# Nanobody replacements against a rhodanese-like protein

A histidine on a short helix marked the center of this site, with methionines, a valine and an arginine nearby. It belonged to the target, a rhodanese-like domain-containing protein from Bacillota. All structures and effects described here came from computation, and none was measured experimentally.

Target sequence: MGIFSNLFNRTDINTAVEEYRNNPGAYLIDVRTGPEYEAGHIEGSINVPLHSIHFIVNHVRDIEAPLYVYCQSGARSGQATSMIKEMGFKNVKNIGGVNRYKGTLVR

Starting nanobody: QVQLVESGGGLVQVGGSLRLSCVVSGSVSNMLLMGWYRQAPGKRREMVADITRRGTAFYAGSVKGRFTISRDNAKKTSYLQMNNVKPEDTGVYYCRLVSSSEYWGQGTQVTVSS

Structure prediction before any mutation:
Amino acid sequence: MGIFSNLFNRTDINTAVEEYRNNPGAYLIDVRTGPEYEAGHIEGSINVPLHSIHFIVNHVRDIEAPLYVYCQSGARSGQATSMIKEMGFKNVKNIGGVNRYKGTLVR
Amino acid sequence: QVQLVESGGGLVQVGGSLRLSCVVSGSVSNMLLMGWYRQAPGKRREMVADITRRGTAFYAGSVKGRFTISRDNAKKTSYLQMNNVKPEDTGVYYCRLVSSSEYWGQGTQVTVSS
Repeated sequence: MGIFSNLFNRTDINTAVEEYRNNPGAYLIDVRTGPEYEAGHIEGSINVPLHSIHFIVNHVRDIEAPLYVYCQSGARSGQATSMIKEMGFKNVKNIGGVNRYKGTLVR
Repeated sequence: QVQLVESGGGLVQVGGSLRLSCVVSGSVSNMLLMGWYRQAPGKRREMVADITRRGTAFYAGSVKGRFTISRDNAKKTSYLQMNNVKPEDTGVYYCRLVSSSEYWGQGTQVTVSS
């Protein structure tokens, strides 16, 4: 399994962020803590920390909307994805950790 | 027409208990989240508890361990059991429903007295 196949994996955060940017109906969700988000995040992302993930309904109520979910290293985004799906959202993608993101972070 | 009607508010002694109910009437689908918020005079409305359609509950730190939220999806009703109430729990309690839209009840007064 070569590095080139991983570059085109649809769960890769870099590819997923480009998909998000090309889809005005999609949402990019940062489930890290408030301080982590303020220290630097992917431009356009909405902070919905894992411990209060139910607040996602303050930002998104269309259960068909594509949601791209990231955290720092990937563990929290998996848990967040499961909880968001449990709430009834149909199009939720765990894109892993921002530690793998190659673009510029904003504040 | 979707309406949320709270009941069960009133006067309760410090350390006592009270149970609030919220009934949703009208046609609504995808009841994603039901919750209870409260507002004391001069303060912002704050979350007290939220519950997902599958029963996962979330609580404000100030009420965790004392309050319990539950819901009955068949009756389209949420409940807030308030135990060991404190003076700080005094306020107007509002039921919230999130579906494709957000809905609020008119509120029910809870007053904690010594």

Numbering runs sequentially along each chain, without an antibody scheme. Residues are the nanobody's unless assigned to the target. Each variant was built on and compared with the template, the best design up to that point.

## Leucine 33 to isoleucine, arginine 53 to lysine, valine 98 to isoleucine

Leu33 in CDR1 rested on target His54, Arg53 in CDR2 grazed target Glu86, Met87 and Gly88, and Val98 in CDR3 met target Val57 and Arg61. The variant ranked worse. Ile33 shifted to target Val57 and Met87, Ile98 lost target Arg61, and Lys53 stayed peripheral. Reduced cover of the histidine may have contributed.

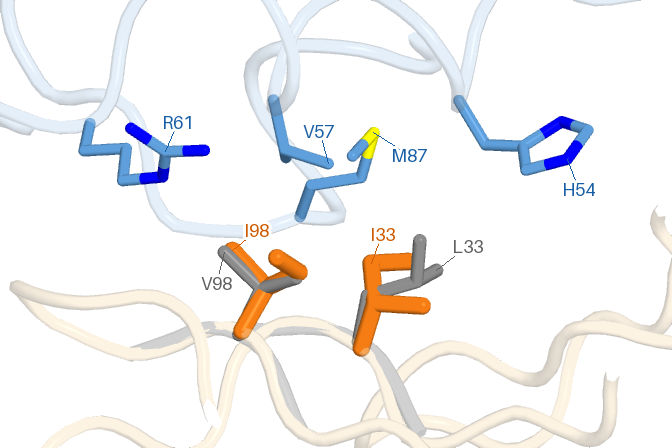
Leucine 33 and valine 98 to isoleucine, old side chains gray and new orange, with target His54, Val57, Arg61 and Met87 in blue. Only one of the repeated predictions is pictured each time, with dashes for its possible hydrogen bonds; the description keeps to bonds found in a majority of the models.

## Valine 98 to aspartate, serine 99 to arginine, serine 100 to leucine

Val98 lay against target Val57 and Arg61, while both serines brushed that arginine. Predicted affinity was far lower, and no reliable binding mode emerged. A charge beside the target's valine, or repulsion between arginines, could have been responsible.

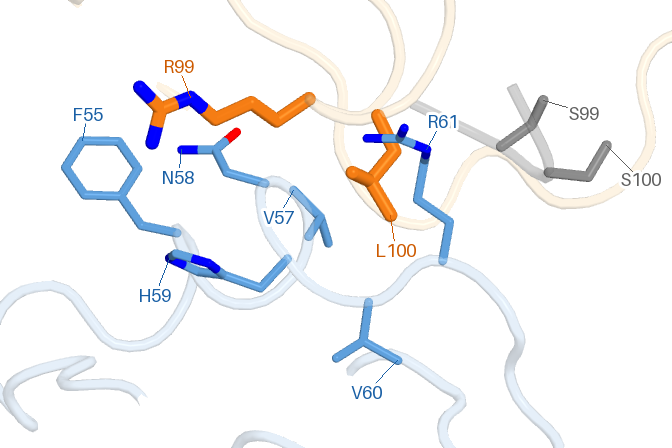
Serine 99 to arginine and serine 100 to leucine, overlaid on the earlier pose near target Asn58 and Arg61.

## Threonine 52 to isoleucine, arginine 54 to glycine, phenylalanine 58 to tryptophan

These CDR2 residues contacted target Met87, Glu86 and His54, respectively. The combination was predicted to stabilize the complex and became the template. Ile52 kept its methionine contact, while Gly54 hardly reached the glutamate. Trp58 hydrogen-bonded to the target's His51 backbone and covered its Ile53, His54 and Met83. The indole's breadth and NH donor plausibly helped, though the replacements were not separated.

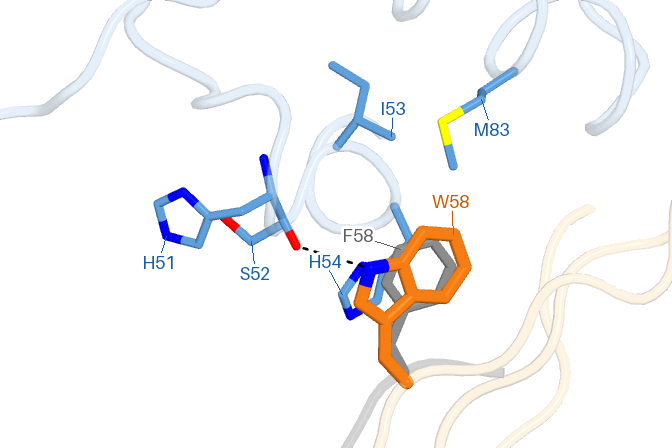
Phenylalanine 58 to tryptophan beside target His51, Ile53, His54 and Met83.

## Tryptophan 58 to threonine, serine 99 to tyrosine, glutamate 102 to tryptophan

Trp58 spanned target His51, Ile53, His54 and Met83, whereas Ser99 and Glu102 skimmed target Arg61. This variant ranked far worse and could not be placed reliably. Losing the indole was a likely cause, although the bulkier CDR3 could also have interfered.

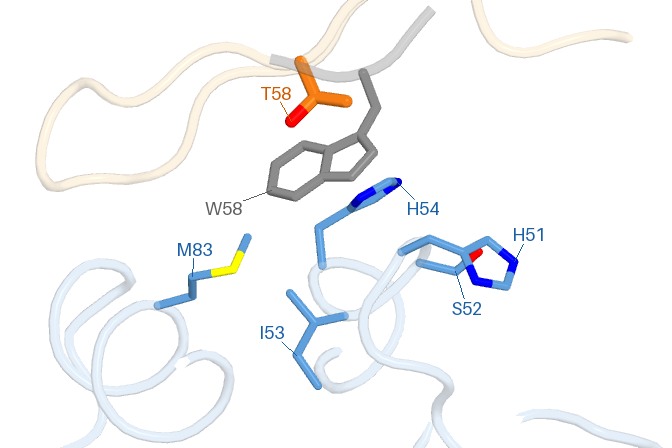
Tryptophan 58 to threonine beside target His51, His54 and Met83.

## Tryptophan 58 to serine

This replacement acted alone on the ring covering target Ile53, His54 and Met83. It was predicted to diminish binding sharply. Ser58 only grazed target His54, and the hydrogen bond to target His51 vanished. Serine was presumably too small to supply either the packing or the reach.

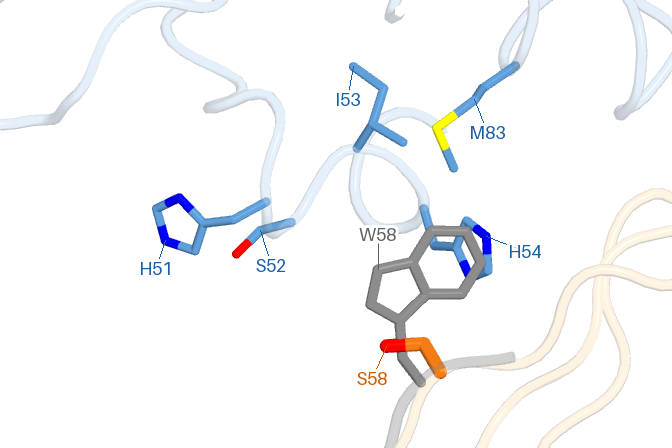
Tryptophan 58 to serine among target His51, Ile53, His54 and Met83.

## Leucine 33 to lysine, arginine 53 to asparagine, valine 98 to alanine

In the template, Leu33 touched target His54 and Val57, Arg53 target Met87, and Val98 target Val57 and Arg61. A much weaker binder was expected. Lys33 gained a hydrogen bond to the target's His54 backbone, but Asp50 lost its bond to that histidine, and Ala98 fell short of target Arg61. Asn53 kept its contact. A partly buried charge and thinner packing probably outweighed the new bond.

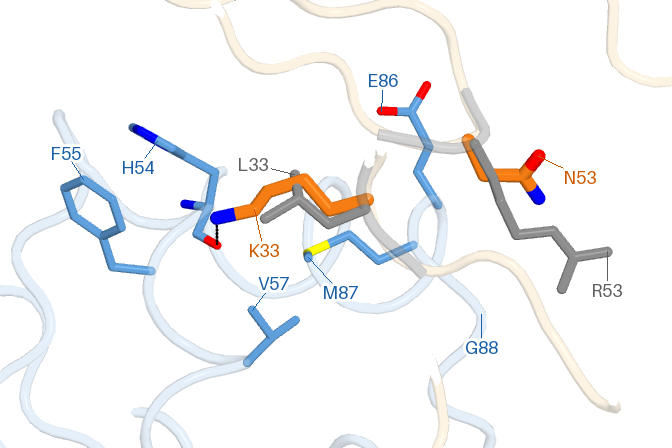
Leucine 33 to lysine and arginine 53 to asparagine near target His54, Val57 and Met87.

## Asparagine 30 to lysine

Asn30 in CDR1 leaned on target Ile63. Predicted affinity was lower with lysine, which made only glancing contact there. A long, charged side chain probably suited this nonpolar neighbor poorly.

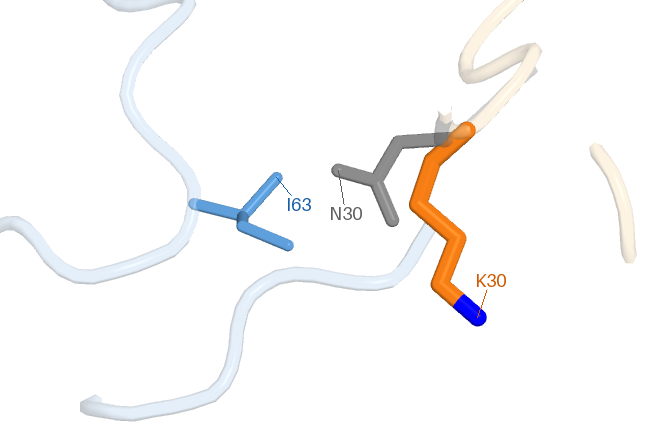
Asparagine 30 to lysine beside target Ile63.

## Aspartate 50 to glycine, isoleucine 52 to valine, serine 99 to arginine

Asp50 hydrogen-bonded to target His54, Ile52 met target Met87, and Ser99 bordered target Arg61. The set was predicted to destabilize the complex severely, leaving no trustworthy pose. Shrinking the CDR2 side chains may have left gaps, and Arg99 again risked charge repulsion.

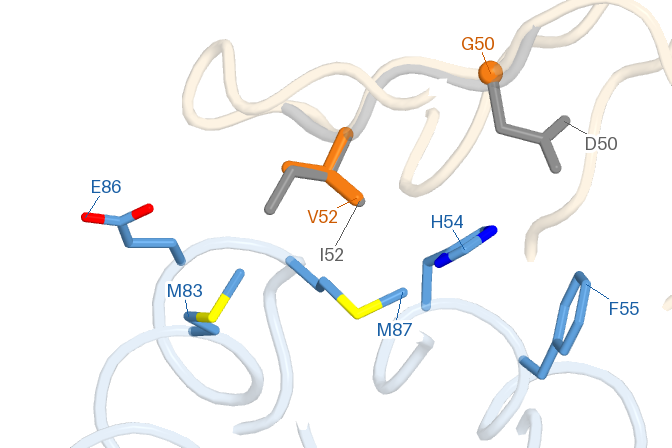
Aspartate 50 to glycine and isoleucine 52 to valine, overlaid on the earlier pose near target His54 and Met87.

## Leucine 32 to lysine, glutamate 102 to tyrosine

Leu32 in CDR1 nestled among target Val57, Arg61, Ile63 and Phe89, while Glu102 just reached target Arg61. The pair ranked far worse. Tyr102 hydrogen-bonded to the target's Val57 backbone and lay along its Arg61, which Val98 no longer met. Lys32 remained among hydrophobic side chains, where stripping water from its charge was probably costly.

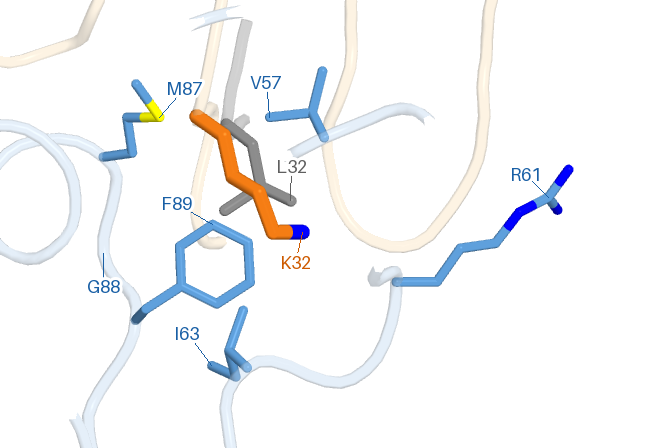
Leucine 32 to lysine among target Val57, Ile63, Met87 and Phe89.

## Arginine 53 to glycine

Arg53 lay against target Met87. Its removal was predicted to boost binding, and this variant became the template. Gly53 only skirted target Glu86, but Ile52 now reached target Met83, perhaps because the loop could settle differently. Hydrogen bonds from Asp50 to target His54 and Arg96 to target Asn58 disappeared, so the contacts explained the gain only partly.

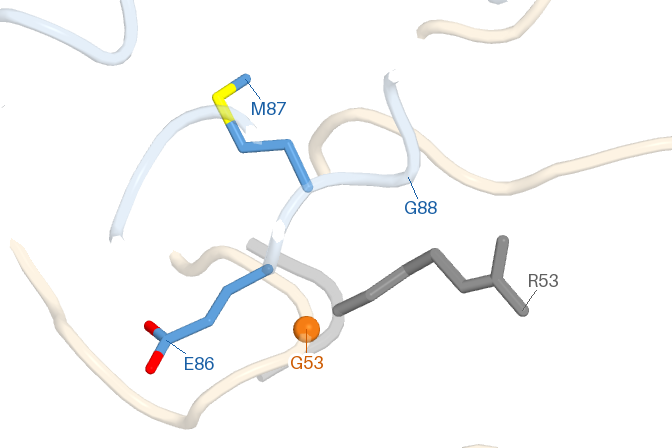
Arginine 53 to glycine near target Glu86 and Met87.

## Aspartate 50 to glutamine, glycine 53 to glutamate, glycine 54 to tyrosine

Asp50 sat against target His54, and both glycines lay at the edge of target Glu86. Predicted affinity fell steeply, with no dependable pose. Larger side chains may have strained the turn, and Glu53 may have repelled the target's glutamate.

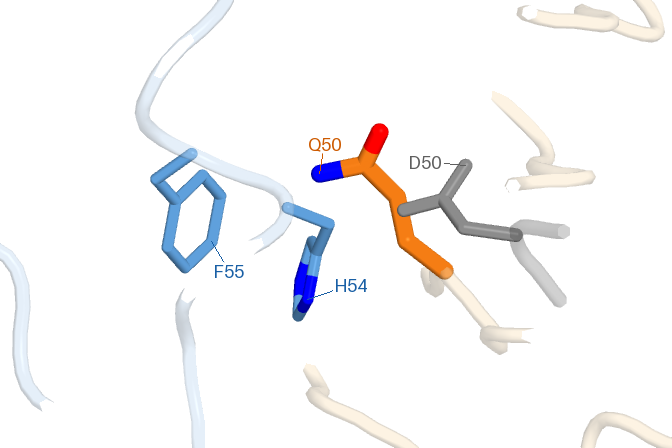
Aspartate 50 to glutamine beside target His54 and Phe55.

## Asparagine 30 to threonine, leucine 32 to threonine

Asn30 now only brushed target Ile63, while Leu32 contacted target Val57, Arg61 and Phe89. The variant was expected to bind much more weakly. Thr30 stayed marginal, Thr32 traded target Arg61 for Met87, and Leu33 left target His54. Smaller, more polar threonine likely filled the hydrophobic patch less well than Leu32.

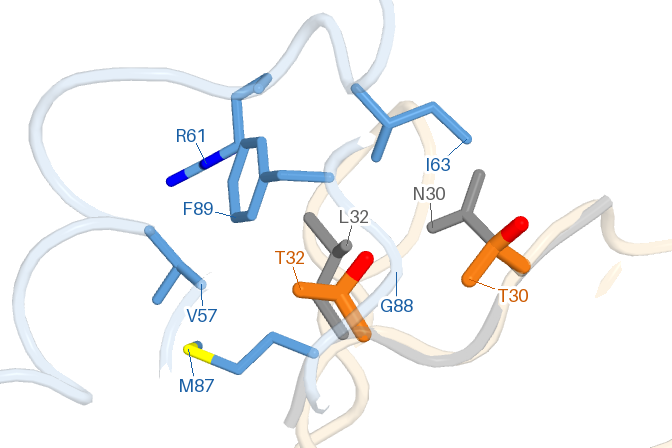
Asparagine 30 and leucine 32 to threonine near target Val57, Ile63 and Phe89.

## Glycine 54 to asparagine, valine 98 to leucine

Gly54 bordered target Glu86, and Val98 touched target Val57 and Arg61. These replacements ranked far worse and yielded no credible placement. The turn may have needed glycine, or position 98 a side chain branched nearer the backbone; neither idea was tested alone.

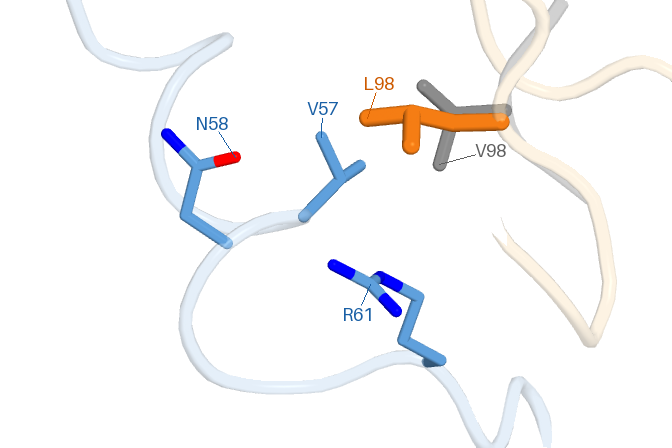
Valine 98 to leucine near target Val57 and Arg61.

## Asparagine 30 to serine, valine 98 to isoleucine

Asn30 made faint contact with target Ile63, while Val98 pressed against target Val57 and Arg61. Predicted affinity was higher, making this the template. Ser30 remained peripheral, Ile98 held both partners, and Leu32 gained target Met87. Isoleucine may have added bulk while preserving valine's branching, but it had also appeared in a lower-ranked variant, so any benefit seemed to depend on context.

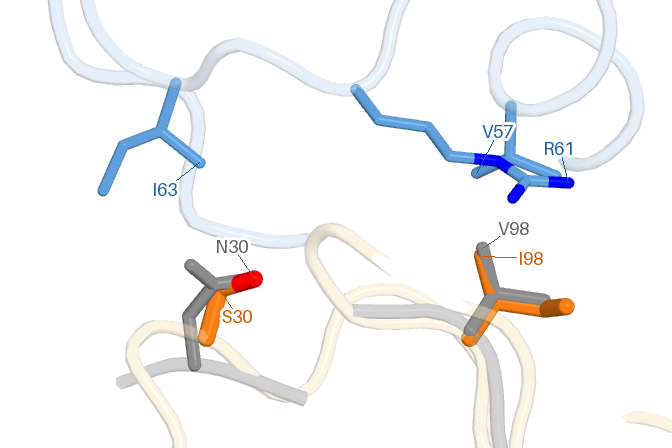
Asparagine 30 to serine and valine 98 to isoleucine near target Val57, Arg61 and Ile63.

## Glycine 54 to histidine, tryptophan 58 to leucine

Gly54 sat near target Glu86, and Trp58 still bonded to target His51 while covering target Ile53, His54 and Met83. The pair was predicted to destabilize the complex greatly, and the pose became uncertain. Leucine lacked the indole's flat face and donor, though filling the glycine position could also have hurt.

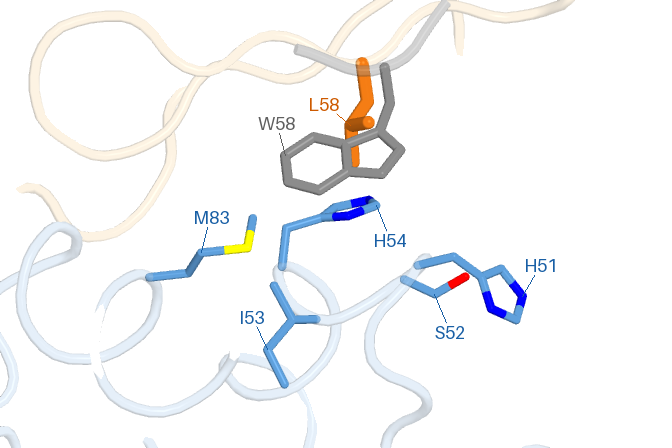
Tryptophan 58 to leucine beside target His51, His54 and Met83.

## Leucine 33 to tyrosine

Leu33 rested against target His54. Tyrosine was predicted to diminish binding greatly. It contacted target Val57 instead, while Leu32 lost target Arg61 and Met87, and Ile52 lost target Met83. Although Asp50 regained its hydrogen bond, the larger ring apparently disturbed the surrounding fit.

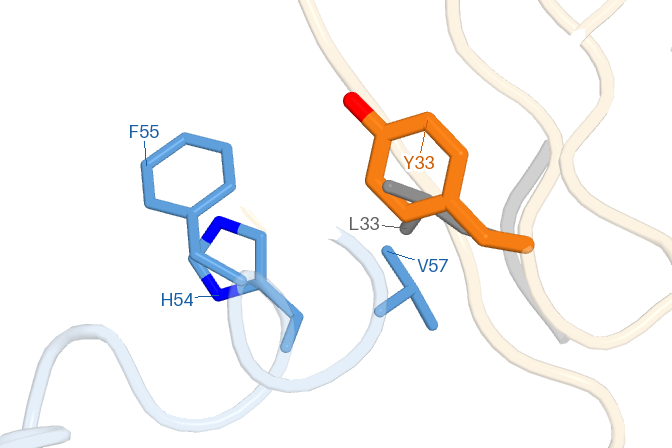
Leucine 33 to tyrosine near target His54 and Val57.

## What the predictions favored

The best design carried Ser30, Ile52, Gly53, Gly54, Trp58 and Ile98. It ranked far better than the start and had a confidently predicted interface.

Final nanobody: QVQLVESGGGLVQVGGSLRLSCVVSGSVSSMLLMGWYRQAPGKRREMVADIIGGGTAWYAGSVKGRFTISRDNAKKTSYLQMNNVKPEDTGVYYCRLISSSEYWGQGTQVTVSS

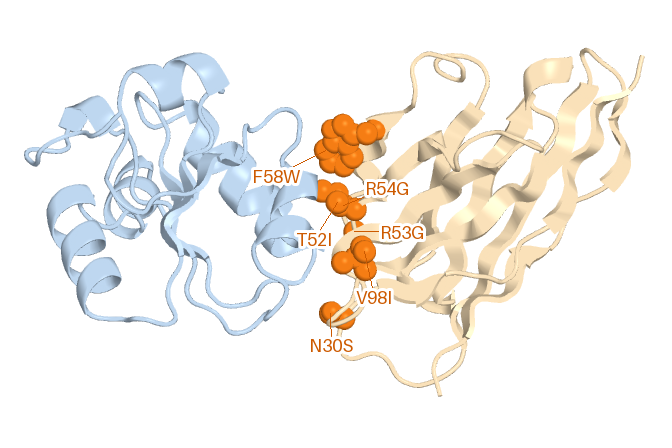
The final complex, target pale blue and nanobody pale orange, with side chains differing from the start as orange spheres.

The predictions favored close, largely hydrophobic packing around target His54. Trp58 supplied a broad ring and a hydrogen bond to the target's His51 backbone, while Leu33 and Asp50 flanked target His54. Leu32 suited the patch formed by target Val57, Met87 and Phe89. Ile52 covered target Met83 and Met87, and isoleucine or valine at 98 fitted target Val57 and Arg61. Glycines at 53 and 54 were preferred, although only Gly53 was isolated.

The models argued against smaller residues at 58, tyrosine at 33 and lysine at 30. Less conclusively, they disfavored charges at 32, 33 or 98, arginine at 99 and bulk in the glycine turn. Added hydrogen bonds did not rescue predicted affinity where the nonpolar fit was disturbed.